# Mutating a nanobody against an Actinomadura head-tail adaptor protein

A loop tyrosine stands out at this site on the target, the head-tail adaptor protein from Actinomadura. Around it lie a hydrophobic helix and several strands. All structures and binding effects here are computed rather than measured, so however plausible, they remain predictions.

Target: MGNPVGAVMGLLAATLGPDSLTVIQPGPTDAHGDPAGPDARALVAGCQVQPAGSTENNDSGDTVTTRMRVYAPAYAPVTATSRIEWNTLPWDVEGEPQVWPGPTGAPHHMEFVIVRTTG

Starting nanobody: QVQLQESGGGLVQAGGSLRLSCTASGRTFIPGAMGWFRQAPGKEREFVATVNFSGSYTDYADSVKGRFTISRDNAKNTVYLQMNSLKPEDTAVYYCAAVVFYIDSTSPPEEYWGQGTQVTVSS

The two are predicted to dock like this:
């Protein structure tokens, strides 16, 4: 007999916005570091993605690094080694995702930056 | 199908230690956040501890802070609860819970629960 649905979700299931993203976990590697299985892809809804700045690298004047800040439910399976698909484009997670409390009584949320370099 | 199975419960004297384990089994899912809850006789089920997917965030009920430690091993889909300095008040059935994400699916995540393992702390 299970408990009422949402007990853990009630603690960690902040809904922050209308964005969905695909979280990609790297597949396993063998003792030599070569791929030994497929990446795992999971859909995370309830996110909000906001601009966090962009920079242009000056070596050729045509390379741009774009950063987006992501707010996500704290239960989401995101780590510093995860990759993200959002807006049909691939992004890398920059740094360690951080979990923050919501307002009193509200579920916790996760915050991290994703980056993409074009050019 | 996802199943959660707890183990490691038992009878222990006050001041002793136990380590609970909970393994999520199945092949098409990722357990996101995981946690432990407990229910003593005549009481409501209460939160004990939670850990996020990476292990970077943990939280505990005030009654167990400093005595219990939650951790996880994602290679084994297993969450642990190390319980030290046990008190008779910790006597309860301990339940594991997880938020499960389905791989390559648009299904929303779901919360799964184990059947529980009894911990009894004698004075």

Numbering is sequential along each chain and follows no antibody scheme. At the start, all three of the binder's CDR loops touch that tyrosine, target Tyr75, while its framework lies against the helix. Each design is made from, and compared with, the best so far, called the working design.

## p.Thr50Leu

Does p.Thr50Leu make this a better or a worse binder? A better one, by prediction. In CDR2, Thr50 only grazes target Leu12, whereas leucine packs against both Leu11 and Leu12. The larger nonpolar side chain probably suits this greasy patch. Binder Trp113 also gains a hydrogen bond to the backbone of target Pro4. The mutation joins the working design.

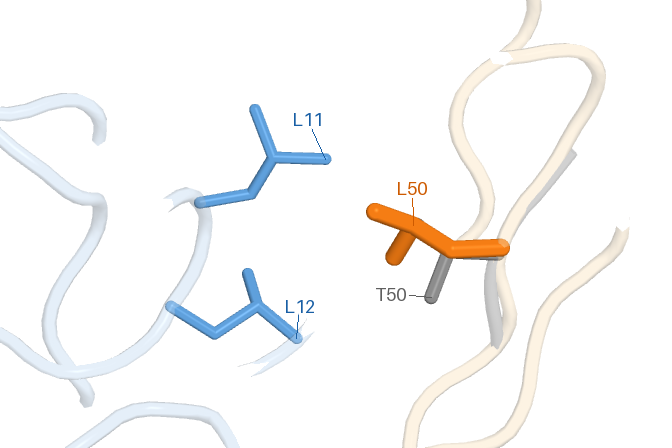
Close-up of p.Thr50Leu, with the old side chain gray, the new one orange, and target Leu11 and Leu12 blue. In every panel, a dashed line is a polar contact in that particular model; the text follows the consensus of the predictions, so the two can differ.

## p.Leu50Ile

Should the p.Leu50Ile design bind worse than the working design? No, it is expected to bind about as well. Isoleucine keeps target Leu11 and Leu12 and adds Val8, suggesting that either isomer supplies enough hydrophobic bulk. Leu50 stays.

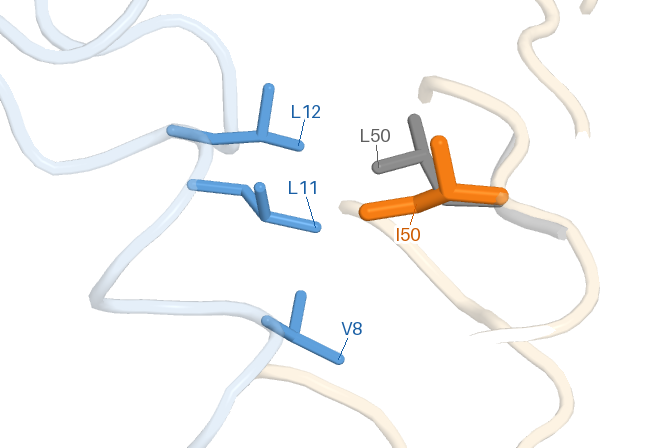
p.Leu50Ile with target Val8, Leu11 and Leu12.

## p.Tyr57Ser

Does p.Tyr57Ser weaken or strengthen the association? It is predicted to weaken it. Tyr57 in CDR2 rests against target Val99 and His108 and hydrogen-bonds to the latter, while little serine keeps only Val99. Other contacts shift, and binder Ala33 loses its backbone hydrogen bond with target Tyr75, so the ring may help seat neighbouring loops. Tyr57 stays.

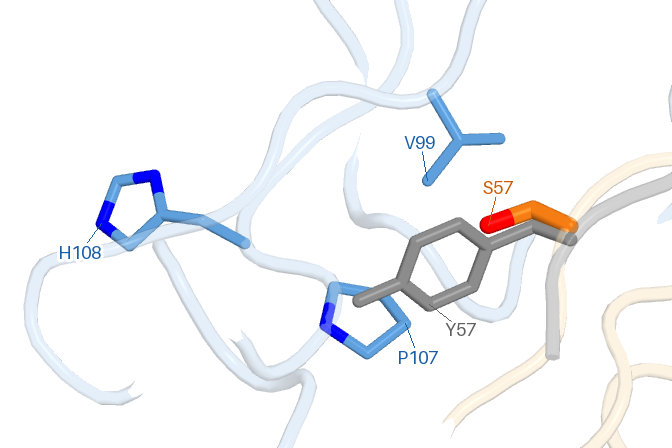
p.Tyr57Ser with target Val99, Pro107 and His108.

## p.Gly32Ile

Is p.Gly32Ile harmful or helpful? Very harmful, the prediction suggests. Gly32 in CDR1 just brushes target Tyr75. With isoleucine the binder cannot be placed reliably, so there are no new contacts to inspect, though crowding is a plausible cause. Glycine is kept.

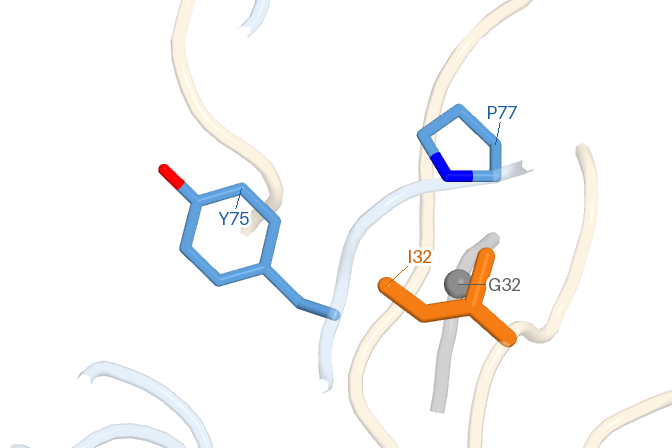
p.Gly32Ile with target Tyr75 and Pro77.

## p.Gly32Leu

If p.Gly32Leu were the only difference, would binding remain the same? No, predicted binding falls sharply. Glycine's light touch on target Tyr75 again gives way to an uncertain complex. Leucine branches farther from the backbone than isoleucine, so the shared problem may be bulk or the loss of glycine's flexibility. The mutation is dropped.

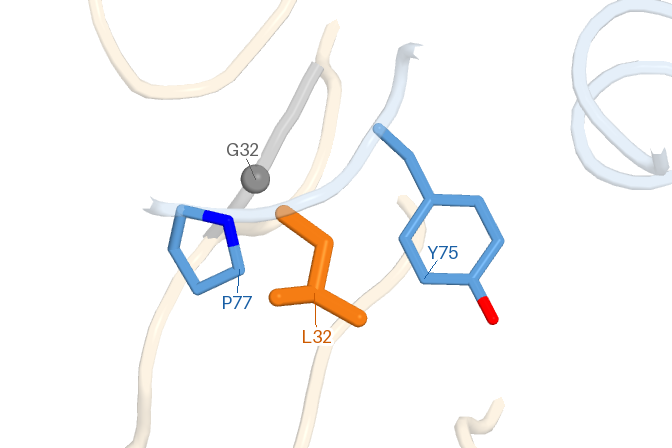
p.Gly32Leu with target Tyr75 and Pro77.

## p.Tyr57Asn and p.Phe101Trp

Do p.Tyr57Asn and p.Phe101Trp make a better or a worse binder? A far worse one, as modelled. Beforehand, binder Tyr57 meets target Val99 and His108, and Phe101 in CDR3 nestles among target Val44, Tyr75, Ala76 and Pro77. Afterwards, no dependable arrangement emerges. Asparagine may be too short or tryptophan too large, but their effects cannot be separated. Neither is kept.

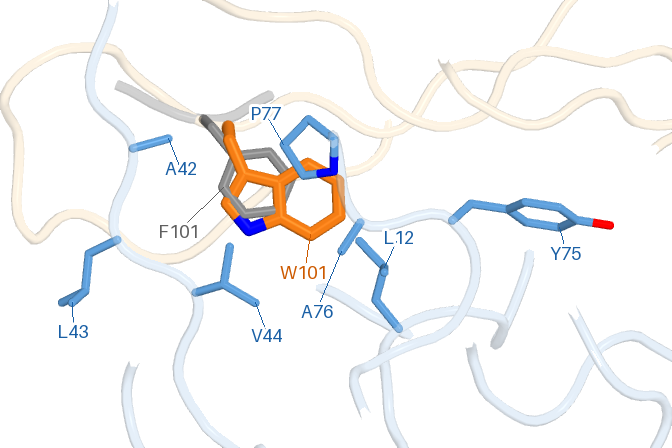
p.Phe101Trp with target residues including Val44, Tyr75 and Pro77.

## p.Tyr102Lys and p.Asp104Asn

Should the design with p.Tyr102Lys and p.Asp104Asn bind worse than the working design? No, computed binding is comparable. In CDR3, Tyr102 skims target Arg41 and Ala42, and lysine skims only Arg41. Asn104 retains aspartate's backbone hydrogen bond with target Arg41, which needs no side-chain charge. New packing on target Ala42 and Leu43 brings no evident net gain, and neither mutation is adopted.

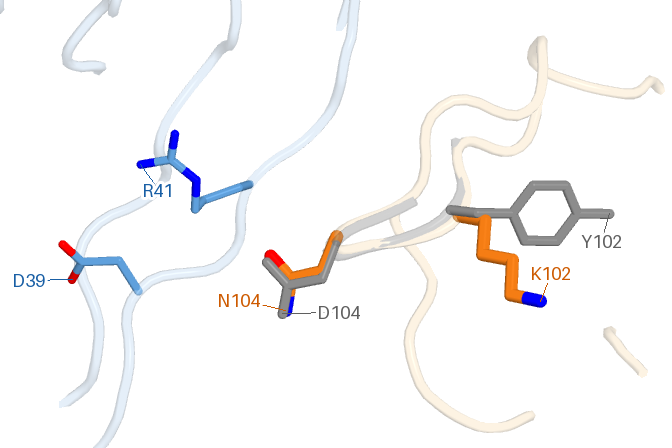
p.Asp104Asn and p.Tyr102Lys with target Asp39 and Arg41.

## p.Ile30Met and p.Ala33Thr

Do p.Ile30Met and p.Ala33Thr weaken or strengthen the association? They greatly weaken it in the prediction. In CDR1, Ile30 leans on target Pro77, while Ala33 touches target Tyr75 and bonds to it backbone to backbone. The mutant has no trustworthy placement. Longer or bulkier side chains may disturb this close fit, though neither mutation can be singled out. Both are dropped.

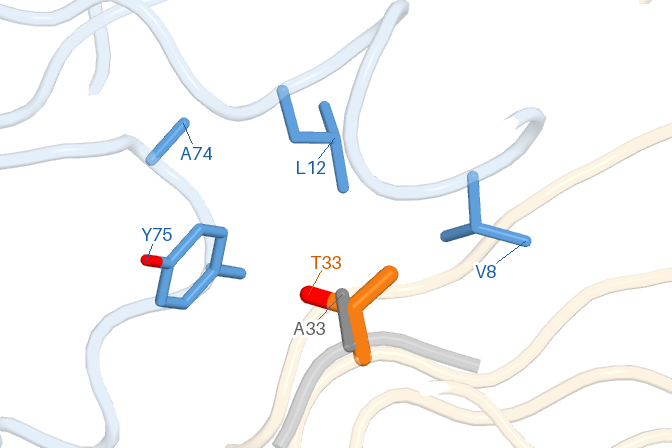
p.Ala33Thr with target Val8, Leu12, Ala74 and Tyr75.

## p.Ile103Leu

Is p.Ile103Leu harmful or helpful? Harmful, according to the prediction. Either CDR3 side chain touches target Ala40, but with leucine, binder Asp104 loses its backbone bond to target Arg41 and binder Ile30 leaves target Pro77. Isoleucine's beta branching may favor the extended backbone that pairs with the target strand. Ile103 stays.

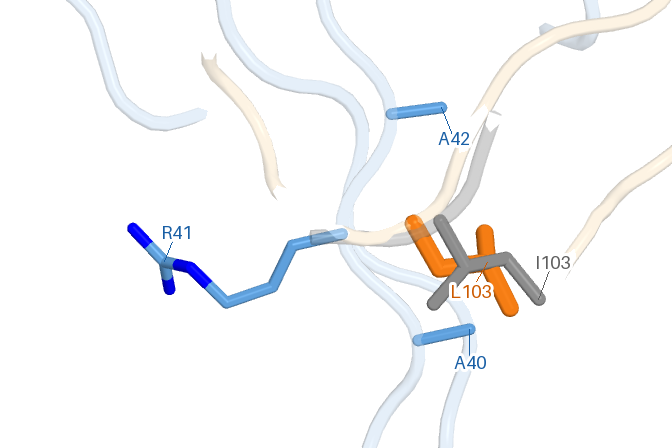
p.Ile103Leu with target Ala40, Arg41 and Ala42.

## p.Asp104Glu

If p.Asp104Glu were the only difference, would binding remain the same? Yes, it is predicted to stay about the same. The longer CDR3 side chain adds packing and a salt bridge with target Arg41, and the backbone bond persists. The cost of ordering and desolvating these charged groups may cancel the gain. Asp104 stays.

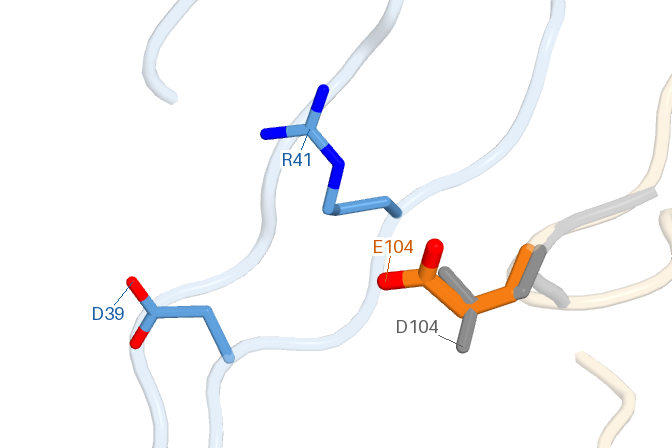
p.Asp104Glu with target Asp39 and Arg41.

## p.Thr28Asp

Does p.Thr28Asp yield a better or a worse binder? A better one, as computed. Neither threonine nor aspartate at this CDR1 position makes lasting contact with the target, so the contacts do not explain the gain. Asp28 joins Leu50 in the working design.

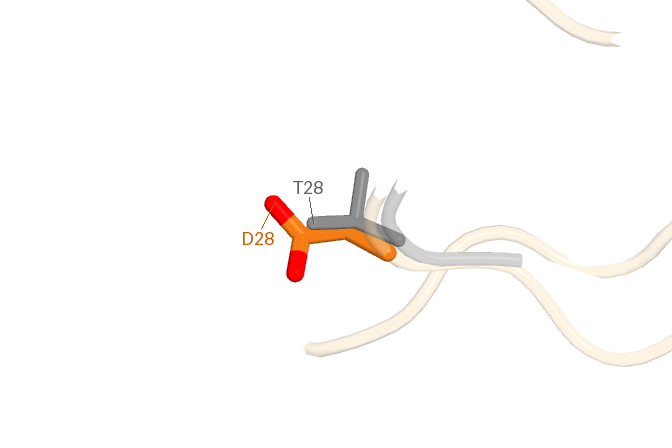
p.Thr28Asp, with no target residue near enough to be drawn.

## p.Ala33Thr and p.Tyr57Phe

Should the design with p.Ala33Thr and p.Tyr57Phe bind worse than the working design? Yes, it is expected to. Thr33 in CDR1 touches target Met9, Leu11 and Tyr75 but lacks alanine's backbone bond to Tyr75. Phe57 in CDR2, having no hydroxyl, keeps target Val99 but trades His108 and its hydrogen bond for Pro107. Framework contacts with target Ala7 and Leu11 disappear as CDR3 gains others near the target's N-terminus, suggesting a shifted binder. Either mutation could be responsible, and neither is kept.

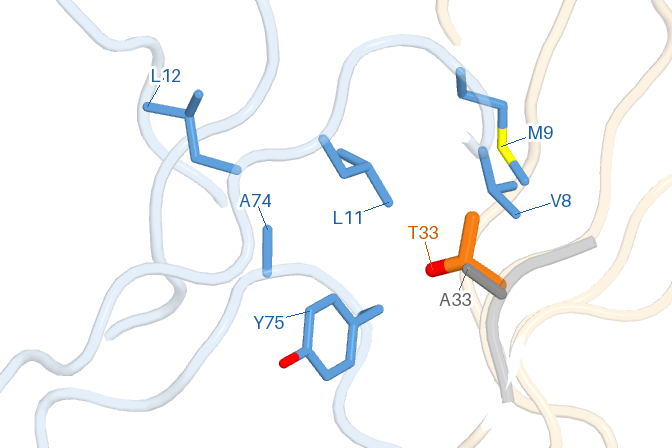
p.Ala33Thr with target residues including Met9, Leu11 and Tyr75.

## p.Leu50Tyr and p.Phe101Glu

Do p.Leu50Tyr and p.Phe101Glu weaken or strengthen the association? The modelled association is much weaker. Binder Leu50 covers target Leu11 and Leu12, and binder Phe101 fills the pocket beside target Tyr75, but their replacements yield no reliable complex. Tyrosine might crowd the helix, or glutamate might bury a charge among nonpolar groups. Both are dropped.

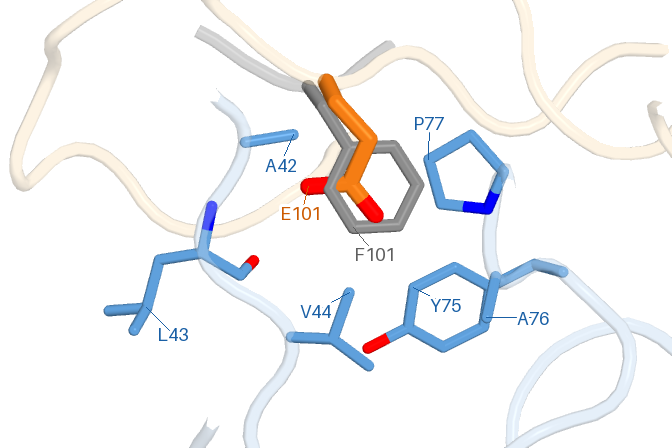
p.Phe101Glu with target residues including Val44, Tyr75 and Pro77.

## p.Phe101Tyr and p.Pro108Gly

Are p.Phe101Tyr and p.Pro108Gly harmful or helpful? Helpful together, by prediction. Tyr101 keeps the ring's contacts with target Val44, Tyr75, Ala76 and Pro77 and exchanges Ala42 for Leu43, which binder Thr106 now touches too. Neither proline nor glycine at binder position 108 holds a steady contact, though glycine may let CDR3 settle differently. The credit cannot be divided, and both enter the working design.

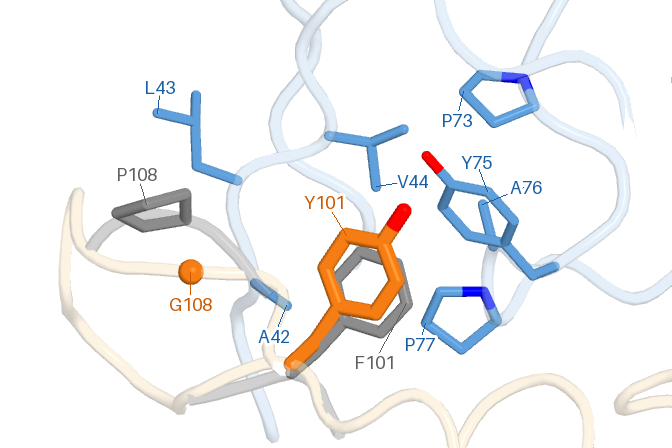
p.Phe101Tyr and p.Pro108Gly with target residues including Leu43, Val44, Tyr75 and Pro77.

## p.Leu50Ala

If p.Leu50Ala were the only difference, would binding remain the same? No, computed binding drops steeply. Leucine rests on target Leu11, whereas alanine merely grazes target Tyr75. Binder Phe47 also loses target Leu11, and the hydrogen bonds from binder Ala33 and Arg45 to target Tyr75 and Asn3, respectively, vanish. Alanine seems too small to support the packing around the helix. Leu50 stays.

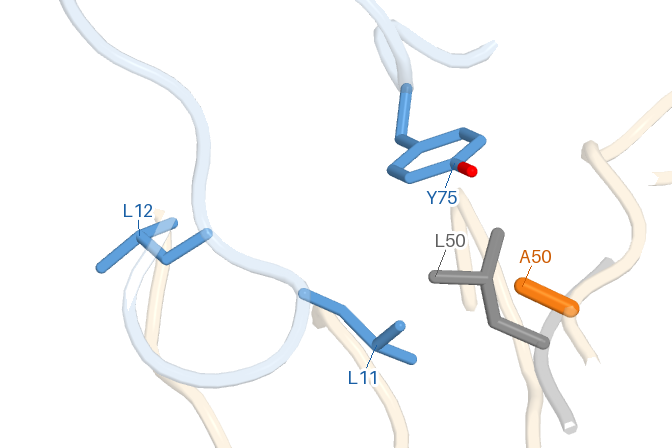
p.Leu50Ala with target Leu11, Leu12 and Tyr75.

## p.Tyr101His

Does p.Tyr101His give a better or a worse binder? A worse one, as predicted. Histidine keeps target Tyr75 and Pro77 and hydrogen-bonds to the Tyr75 backbone, but gives up Leu43, Val44 and Ala76. Binder Ala33 also loses its backbone bond. The smaller, more polar ring probably underfills the pocket. Tyr101 stays.

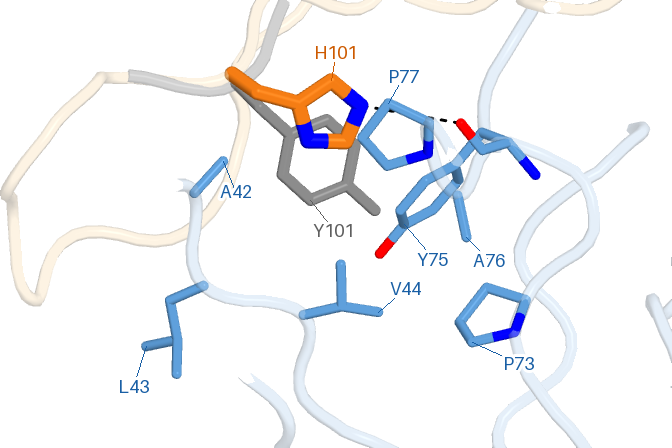
p.Tyr101His with target residues including Leu43, Val44, Tyr75 and Pro77.

## p.Tyr101Ile

Should the p.Tyr101Ile design bind worse than the working design? Yes, weaker binding is expected. Isoleucine touches target Ala42, Tyr75 and Pro77 but misses Leu43, Val44 and Ala76, and binder Ala33 again loses its backbone bond. Hydrophobicity alone apparently cannot replace the reach of a flat ring. Tyr101 is kept.

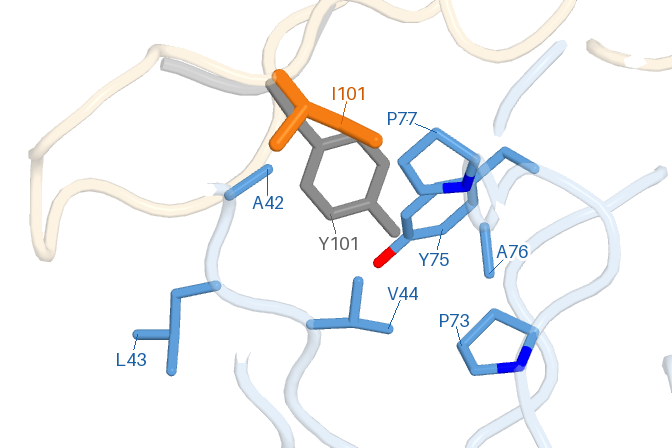
p.Tyr101Ile with target residues including Ala42, Val44, Tyr75 and Pro77.

## What this target wants from a binder

The best design carries p.Thr28Asp, p.Thr50Leu, p.Phe101Tyr and p.Pro108Gly. It is predicted to bind far better than the start, with a confidently modelled interface.

Final nanobody: QVQLQESGGGLVQAGGSLRLSCTASGRDFIPGAMGWFRQAPGKEREFVALVNFSGSYTDYADSVKGRFTISRDNAKNTVYLQMNSLKPEDTAVYYCAAVVYYIDSTSGPEEYWGQGTQVTVSS

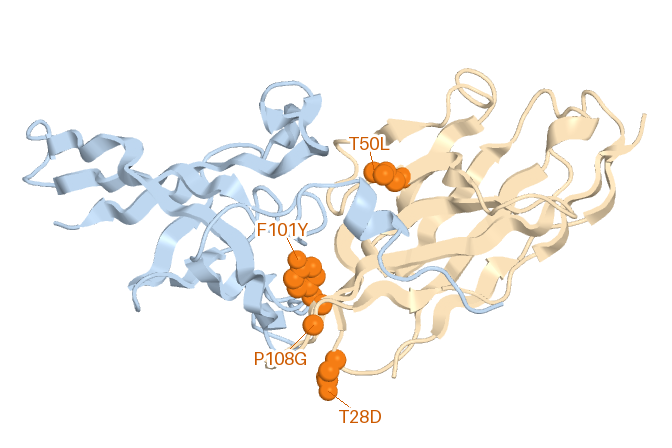
The whole final complex, with the target pale blue, the binder pale orange, and side chains that differ from the start as orange spheres.

The predictions favor a close fit around target Tyr75. That means a six-membered aromatic ring at binder position 101, best as tyrosine together with Gly108, and small CDR1 residues at Gly32 and Ala33. Several weaker designs lose the backbone bond between binder Ala33 and target Tyr75.

At the target helix, they favor leucine or isoleucine at binder position 50, alongside the untested contacts of binder Phe37, Phe47, Val99, Glu111 and Trp113. They also favor binder Tyr57 against target Val99 and His108, binder Ile103 against the strand at target Ala40, and, for no visible reason, binder Asp28. Binder position 104 bonds through its backbone and tolerates aspartate, glutamate or asparagine.

In the binder, the predictions argue against bulk at 32, alanine at 50, serine at 57, histidine or isoleucine at 101, and leucine at 103. Met30, Thr33, Tyr50, Asn57, Phe57, Trp101 and Glu101 are suspect too, though they appear only in pairs. Overall, the predictions favor well-sized nonpolar packing and intact backbone pairing over an extra hydrogen bond or salt bridge from a side chain.